Design review of an antibody Fv against a Rhodospirillales GYD domain protein

The binder covered a surface of the GYD domain-containing protein from Rhodospirillales made of two helices and the loops and strands beside them. One helix ended in a run of lysine and glutamate, while the other offered a hydrophobic face with lysines at one end. All structures and effects described here came from computation, and none was measured by experiment.

Target sequence: MRYILLGKLDPEWAGRQRERVSAAREKAKELGIEIQAVYYTHGPYDFIALISASDPYVVEAFALWYLKKKFGRIEASPALDESAMADAVDRI

Starting design: VH: QVQLQQSGPELEKPGASVKISCKASGYTFTDHAMNWVKQSHGKSLEWIGLILIELDFTSYNQKFRGKATLTVDKSSSTAYMDLLSLTSEDSAVYFCARVGTGETALAYWGSGTPVTVSS VL: DIELTQSPAIMSASPGEKVTMTCSASSSVQFFHWYQQKSGTSPKRWIYDASKLASGVPGRFSGSGSGNSYSLTISSVEAEDDATYYCQQGSGLPFTFGSGTKVEIK

Predicted complex (target, then binder):
Amino acid sequence: MRYILLGKLDPEWAGRQRERVSAAREKAKELGIEIQAVYYTHGPYDFIALISASDPYVVEAFALWYLKKKFGRIEASPALDESAMADAVDRI
Amino acid sequence: QVQLQQSGPELEKPGASVKISCKASGYTFTDHAMNWVKQSHGKSLEWIGLILIELDFTSYNQKFRGKATLTVDKSSSTAYMDLLSLTSEDSAVYFCARVGTGETALAYWGSGTPVTVSS
Amino acid sequence: DIELTQSPAIMSASPGEKVTMTCSASSSVQFFHWYQQKSGTSPKRWIYDASKLASGVPGRFSGSGSGNSYSLTISSVEAEDDATYYCQQGSGLPFTFGSGTKVEIK
């Protein structure tokens, strides 16, 4: 299952970007989360990540861990490609 | 140096429950998830699940839901696995294991706890 | 679940021979590992991230592959290599293992 992560970074980590990213990638690996892409943005969010995970509760655990480490906050949404979205529409 | 010390062999009757312990030392216990792995005689390894200790969050292989329960005692740096409603299919060696830092490979393994369920 | 198919199940080799075993995944994986297990012992991390040797692993071992096809090669087997080797994917839960390749040294 793919997810889009929308993140806001805690300012306390502005000078420690490399450390924060390393810790987050290690935790994702430990939880069987594959990171497909990460983009840094200048808007309501500071980054957008595309990830794959087999269990939505694992994604929530990662987001809570991220918050507990005070790296920031993550909102996670399931991501459907066009064919999956077409399937969902056909069921109504 | 990371060490995982497991409880000793268990011999049980069908229908019983067993609790296996895994005491960790040589690292900060709450910094890493604890994984559990089953190895049946003549069979491959099966991942049972993990517990993310810092959050007390568990993820189970669906095959083991309702069979295994993972818990921890942070004060003693000990992870536990309960096996419920034992059958002969549960006879195996059970390992606790931890991934290496920055890896997905299980770098540290306990010595294993044999469980034998008599027929 | 991602299924791993290991081949061969058993192989025999004489000291000095080159041996290769394979592991196929049912879908592409990003993280792939090998373990060595000798009878009566716990598995040992042997090769991680497809090709990186764990500490203490002799240089005669190598790993290769990507996506859904991986291999472990011993360039010149020695008696101490008598063991069972398991592949494992770390890309999705549940983590899954191959059924093992038993290497018997004559």

Numbering ran sequentially along each chain. In the starting model, heavy-chain Leu52, Leu55 and Phe57 covered a patch that included target Leu31, Tyr57, Val58, Ala61, Leu64 and Trp65. The other heavy-chain loops met target Lys27, Lys29 and Glu30, and the light chain lay over target Lys29 to Glu34. Each candidate was made from, and compared with, the best design so far, called the template.

1. The heavy-chain Leu52 to Tyr variant was predicted to perform far worse than the template. This CDR-H2 leucine had rested against target Lys27 and Leu31, and with tyrosine the complex could not be modelled reliably. The larger ring probably did not fit there.

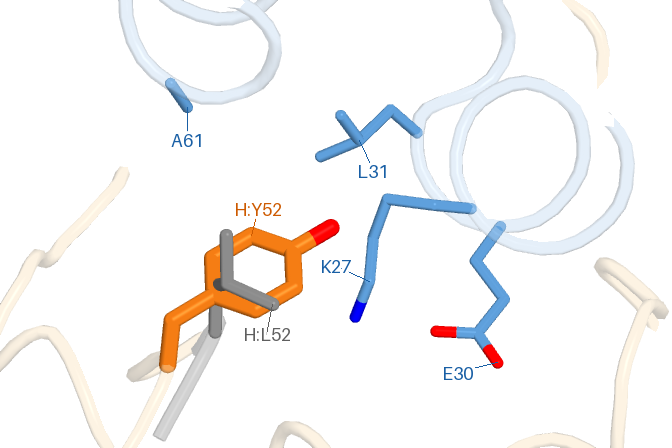
Heavy-chain Leu52 to Tyr, with the old side chain in gray, the new one in orange, and target Lys27, Glu30, Leu31 and Ala61 in blue. Dashes in these pictures mark polar contacts in a single prediction; the text counts only contacts that most of the models share.

2. For heavy-chain Ala33 to Asn with heavy-chain Leu106 to Phe, the computed verdict was beneficial, and this candidate became the template. In CDR-H1, Asn33 kept alanine's contacts with target Glu30 and added hydrogen bonds to that residue's backbone and to target Lys27, although some hydrogen bonds elsewhere were lost. Position 106 made no lasting target contact before or after. The amide was the likelier cause, but the mutations were not tested separately.

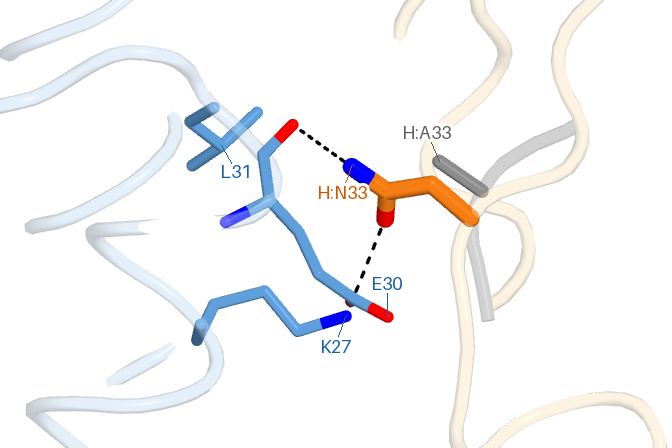
Heavy-chain Ala33 to Asn beside target Lys27, Glu30 and Leu31.

3. When heavy-chain Phe57 to Asp and light-chain Phe31 to Tyr were made, predicted binding fell sharply. Phe57 had covered target Tyr57, Val58 and Ala61, and Phe31 had leaned on target Lys29. No dependable binding arrangement emerged. A charge on the hydrophobic patch seemed more damaging than an added hydroxyl, though either could have contributed.

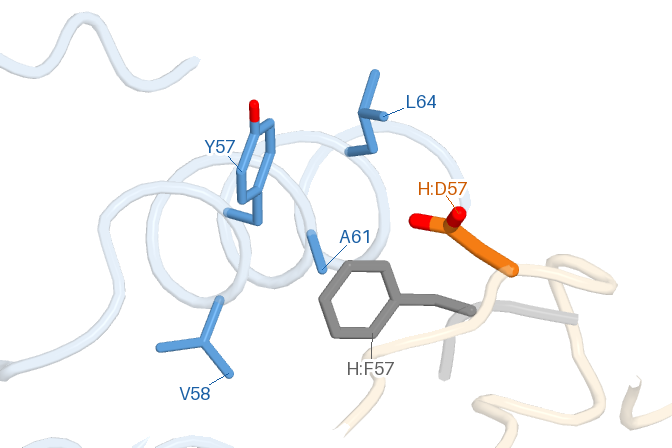
Heavy-chain Phe57 to Asp beside target Tyr57, Val58, Ala61 and Leu64.

4. Heavy-chain Asp31 to Lys with light-chain Leu93 to Phe greatly weakened the predicted interaction. Asp31 had only grazed target Lys27 and Glu30, whereas Leu93 had fitted against target Leu31 and Gly32, with a backbone hydrogen bond to target Ser54. The candidate's placement was uncertain, so repulsion from target Lys27 and crowding by the ring remained guesses.

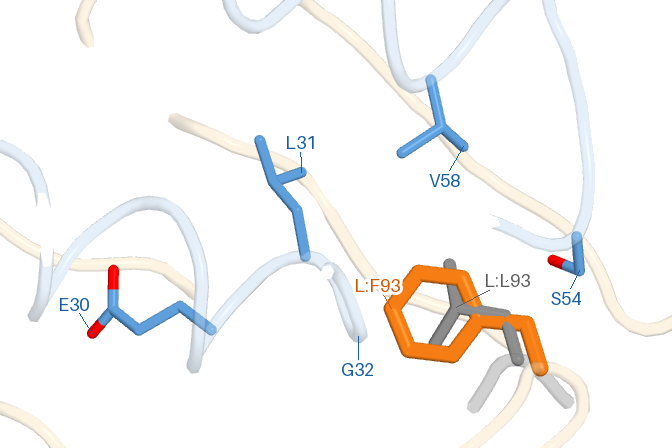
Light-chain Leu93 to Phe, laid onto the earlier design's pose, with target Leu31, Gly32, Ser54 and Val58.

5. The candidate with heavy-chain Leu52 to Phe and light-chain Phe95 to Val performed far worse than the template in the prediction. Leu52 had touched target Lys27, Leu31 and Trp65, and Phe95 had covered target Gly32. The new contacts could not be established. Another ring at position 52 again suggested limited room, though valine may have shared the blame.

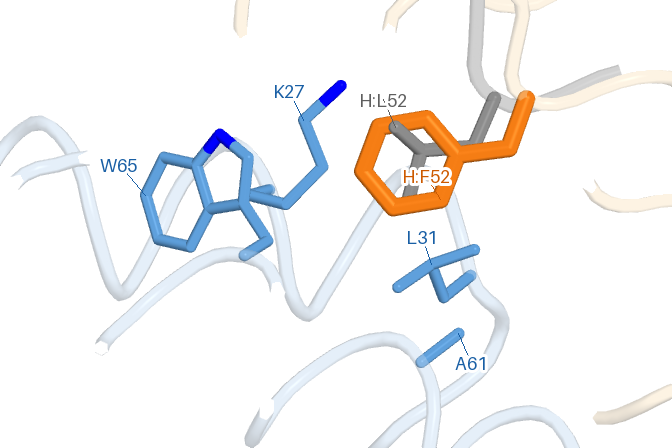
Heavy-chain Leu52 to Phe among target Lys27, Leu31, Ala61 and Trp65.

6. Heavy-chain Asn33 to Ser with light-chain Gly90 to Arg was computed to be strongly detrimental. Asn33 had bonded to target Lys27 and Glu30, and Gly90 had just brushed target Lys29. No trustworthy complex resulted. Serine may have been too short to keep those bonds, and arginine may have brought bulk and positive charge too near target Lys29.

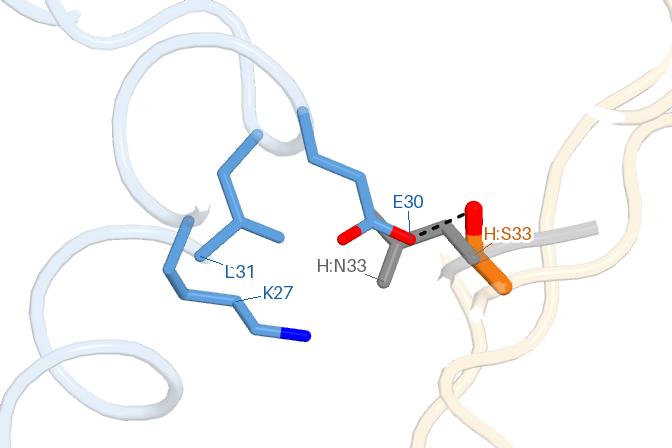
Heavy-chain Asn33 to Ser near target Lys27, Glu30 and Leu31.

7. With heavy-chain Thr104 to Ser and light-chain Phe95 to Arg, predicted binding went up, and both mutations entered the template. Serine lay against target Lys29 as threonine had. In CDR-L3, Arg95 traded the ring's contact with target Gly32 for a hydrogen bond to the backbone of target Lys29. Arginine suits the exposed carbonyls at a helix end, which may explain the gain, although this pair did not isolate it.

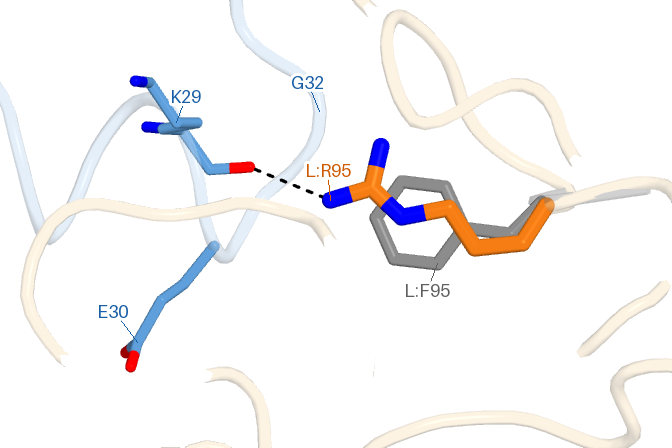
Light-chain Phe95 to Arg beside target Lys29, Glu30 and Gly32.

8. The effect of heavy-chain Asn33 to Ala with heavy-chain Phe57 to Leu was a much weaker modelled interaction. Alanine gave up the amide's hydrogen bonds to target Lys27 and Glu30. Leucine still reached target Ala61 but no longer covered target Tyr57 or Val58. A new backbone hydrogen bond from heavy-chain Thr58 to target Tyr57 apparently could not compensate.

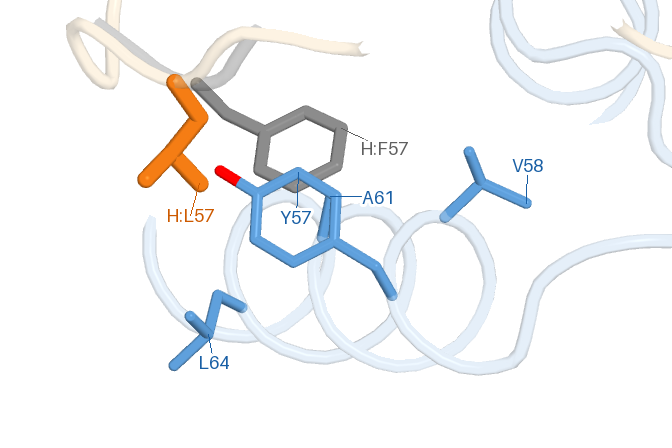
Heavy-chain Phe57 to Leu facing target Tyr57, Val58, Ala61 and Leu64.

9. The variant combining heavy-chain Phe57 to Leu and heavy-chain Ser104 to Thr was predicted to perform worse than the template. Leucine only skimmed target Tyr57 and Leu64, while threonine touched target Glu30 as well as Lys29. The binder shifted, loosening heavy-chain Asn33 from target Glu30. Both Leu57 candidates pointed to a need for the broad ring, though each carried a second mutation.

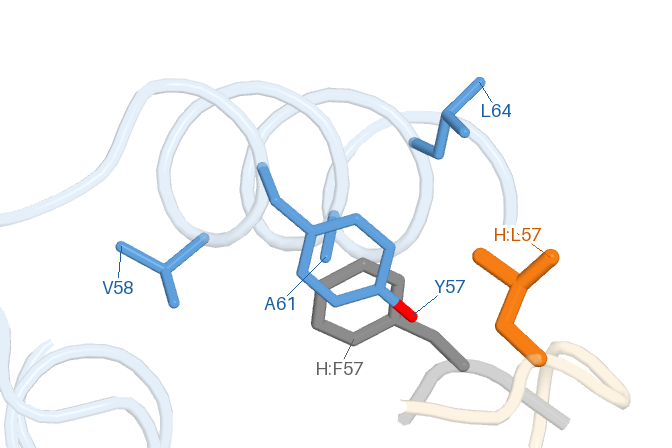
Heavy-chain Phe57 to Leu with target Tyr57, Val58, Ala61 and Leu64.

10. For heavy-chain Leu55 to Phe with light-chain Ser91 to Ile, the computed verdict was strongly detrimental. Phe55 added target Lys68 to leucine's contacts with Leu64 and Trp65, and Ile91 pressed on target Glu34, which serine had hardly reached. Despite new polar contacts elsewhere, heavy-chain Asn33 lost part of its hold on target Glu30, and heavy-chain Leu52 left target Leu31. The added bulk may have displaced these central contacts.

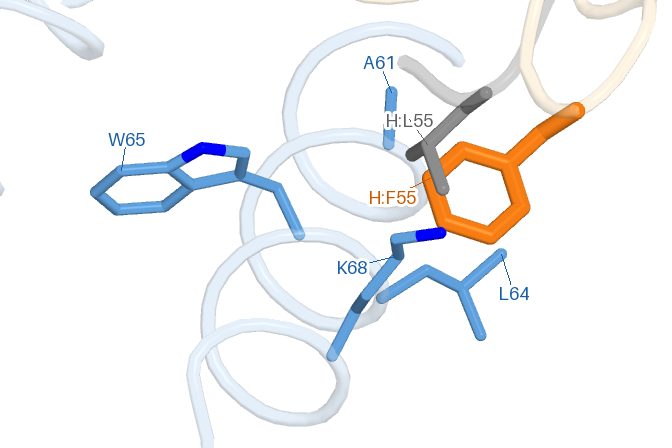
Heavy-chain Leu55 to Phe beside target Ala61, Leu64, Trp65 and Lys68.

11. When heavy-chain Asn33 to Leu was made, predicted binding stayed about the same, and the template kept asparagine. Leucine lost the side-chain hydrogen bonds but retained the backbone bond to target Glu30 and nestled against target Lys27, Glu30 and Leu31. Packing by a similarly sized residue apparently replaced the polar contacts.

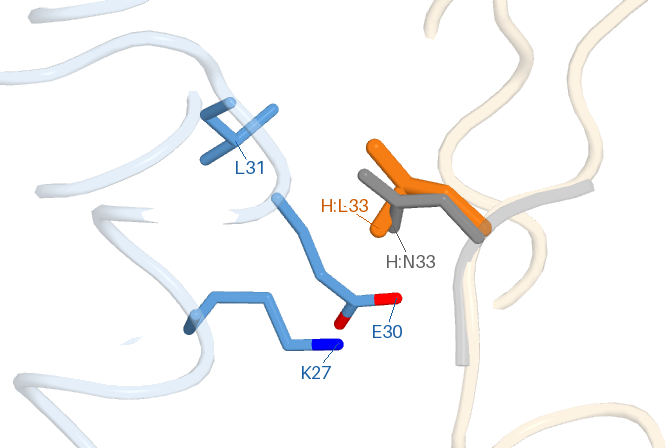
Heavy-chain Asn33 to Leu among target Lys27, Glu30 and Leu31.

12. Light-chain Ser91 to Leu with light-chain Leu93 to Ile greatly weakened the predicted interaction. Leu91 gained contact with target Glu34. Ile93 kept the backbone hydrogen bond to target Ser54 but came away from target Leu31 and Gly32. Isoleucine's earlier branch may have fitted poorly, though a larger residue at position 91 had also featured in candidate 10.

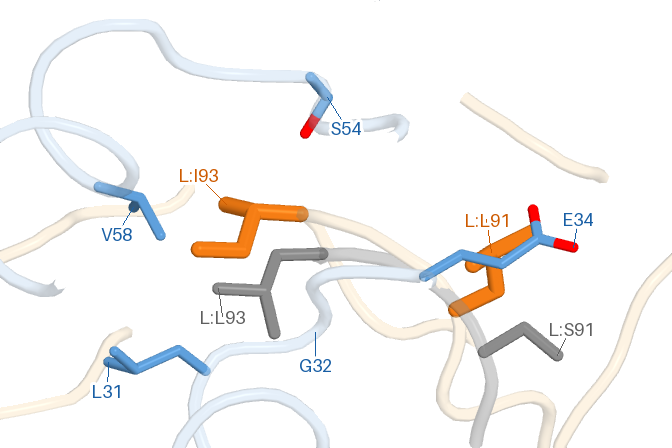
Light-chain Leu93 to Ile and Ser91 to Leu with target Leu31, Gly32, Glu34 and Ser54.

13. The heavy-chain Glu54 to Gln variant was predicted to perform worse than the template. Glutamine kept the backbone hydrogen bond to target Lys68 and added a bond to target Trp65, but no longer lay along the lysine. With target Lys68 and Lys69 nearby, the negative charge was probably worth more than the new bond.

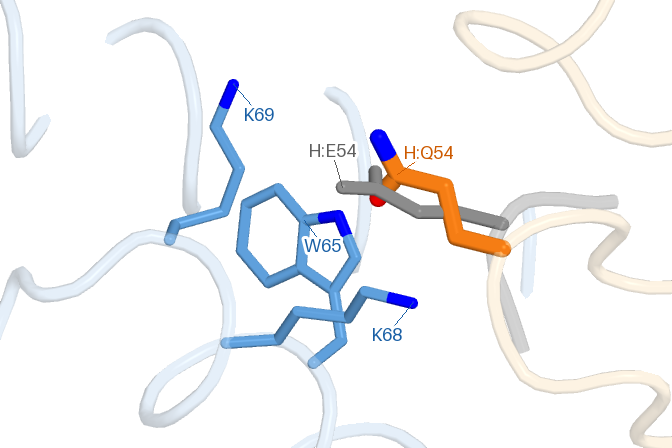
Heavy-chain Glu54 to Gln near target Trp65, Lys68 and Lys69.

14. Heavy-chain Leu52 to Asp with light-chain Arg95 to Lys was computed to be strongly detrimental. Leu52 had sat against target Lys27, Leu31 and Trp65, and Arg95 had bonded to the backbone of target Lys29. The candidate could not be placed with confidence. Burying a carboxylate was a plausible cost, and lysine may have been a poor substitute for arginine.

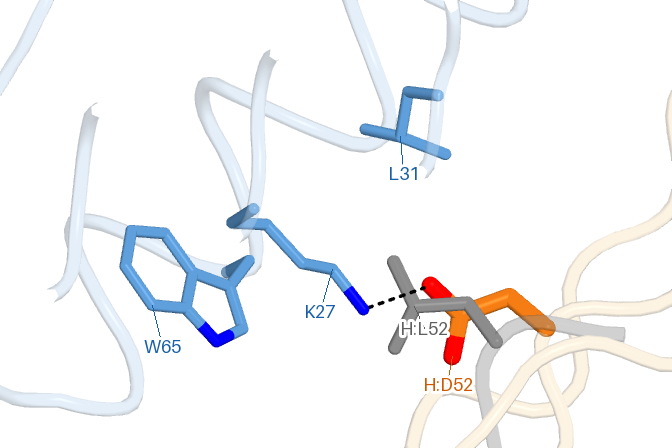
Heavy-chain Leu52 to Asp beside target Lys27, Leu31 and Trp65.

15. With light-chain Gly92 to Leu, predicted binding went up, and the mutation joined the template. Glycine had scarcely met target Gly32 and Glu34, whereas leucine settled against Glu34, probably filling unused space. Light-chain Gln30 also engaged target Glu34, and heavy-chain Glu54 formed a salt bridge with target Lys69, while heavy-chain Ser104 left target Lys29.

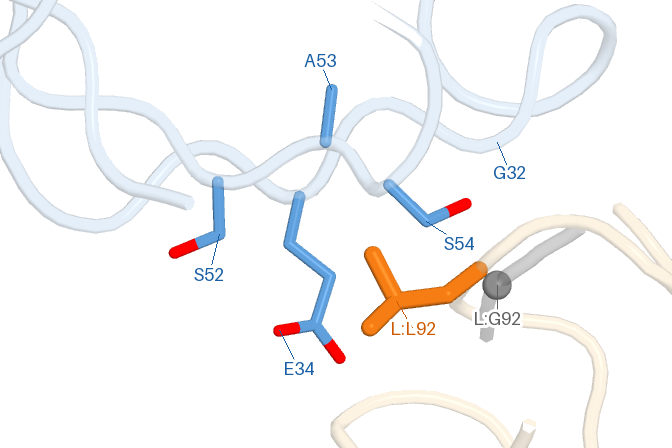
Light-chain Gly92 to Leu with target Gly32, Glu34, Ser52, Ala53 and Ser54.

16. The effect of heavy-chain Asn33 to Tyr was a much weaker predicted interaction. Tyrosine kept some contact with target Glu30 but lost the bond to target Lys27. Heavy-chain His32, Leu52 and Glu54 also lost contacts with target Glu30, Leu31 and Lys69, respectively. Since leucine had been tolerated here, the ring was probably too large.

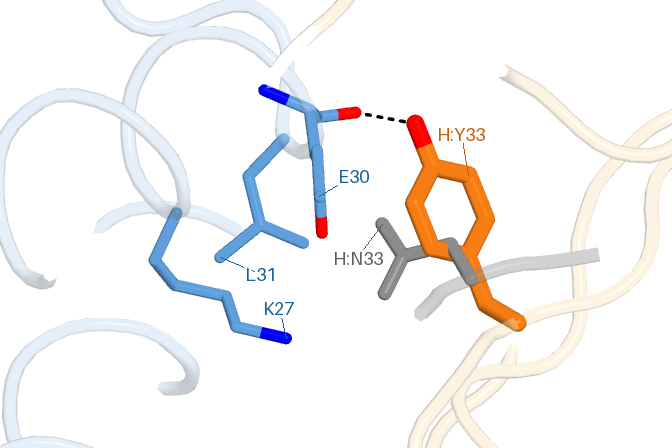
Heavy-chain Asn33 to Tyr beside target Lys27, Glu30 and Leu31.

17. The light-chain Arg95 to Leu variant was predicted to perform far worse than the template. The hydrogen bond to the backbone of target Lys29 disappeared, and leucine found no stable contact in its place. This single mutation supported the inference that arginine's reach and hydrogen bonding mattered at the helix end.

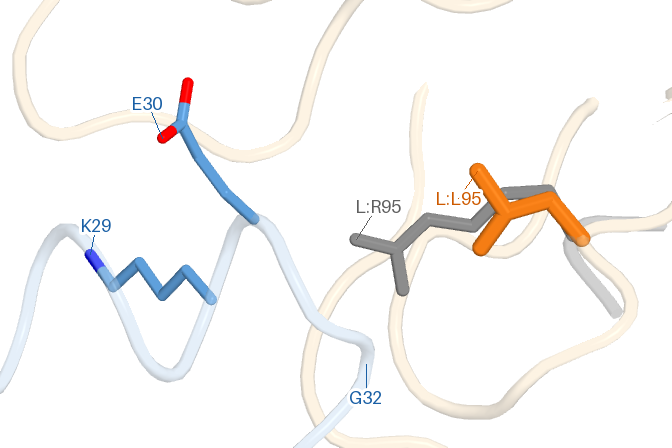
Light-chain Arg95 to Leu near target Lys29, Glu30 and Gly32.

The best design overall was candidate 15, carrying heavy-chain Ala33 to Asn, Thr104 to Ser and Leu106 to Phe, and light-chain Gly92 to Leu and Phe95 to Arg. It was predicted to bind far better than the starting design, and its interface was modelled with confidence.

Final design: VH: QVQLQQSGPELEKPGASVKISCKASGYTFTDHNMNWVKQSHGKSLEWIGLILIELDFTSYNQKFRGKATLTVDKSSSTAYMDLLSLTSEDSAVYFCARVGTGESAFAYWGSGTPVTVSS VL: DIELTQSPAIMSASPGEKVTMTCSASSSVQFFHWYQQKSGTSPKRWIYDASKLASGVPGRFSGSGSGNSYSLTISSVEAEDDATYYCQQGSLLPRTFGSGTKVEIK

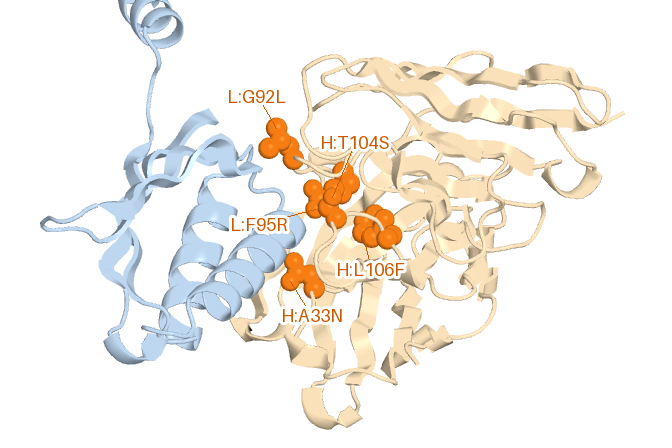
The final complex, with the target in pale blue, the binder in pale orange and side chains that differ from the start as orange spheres.

Around target Lys27 to Glu30, the predictions favored arginine at light-chain position 95 and a medium-sized residue at heavy-chain position 33, where asparagine and leucine did about equally well. On the hydrophobic patch they favored keeping heavy-chain Leu52, Leu55 and Phe57 and light-chain Leu93, although only Leu52 was tested alone. At the edges they favored acidic heavy-chain Glu54 near target Lys68 and Lys69, and light-chain Leu92 against target Glu34.

The predictions went against tyrosine at heavy-chain positions 33 and 52, glutamine at heavy-chain position 54 and leucine at light-chain position 95. Paired mutations also suggested avoiding charges on the hydrophobic patch, a smaller residue at heavy-chain position 57 and bulk at light-chain positions 90 and 91. Added bulk was favored where it appeared to fill free space while preserving the contacts with target Glu30 and Leu31.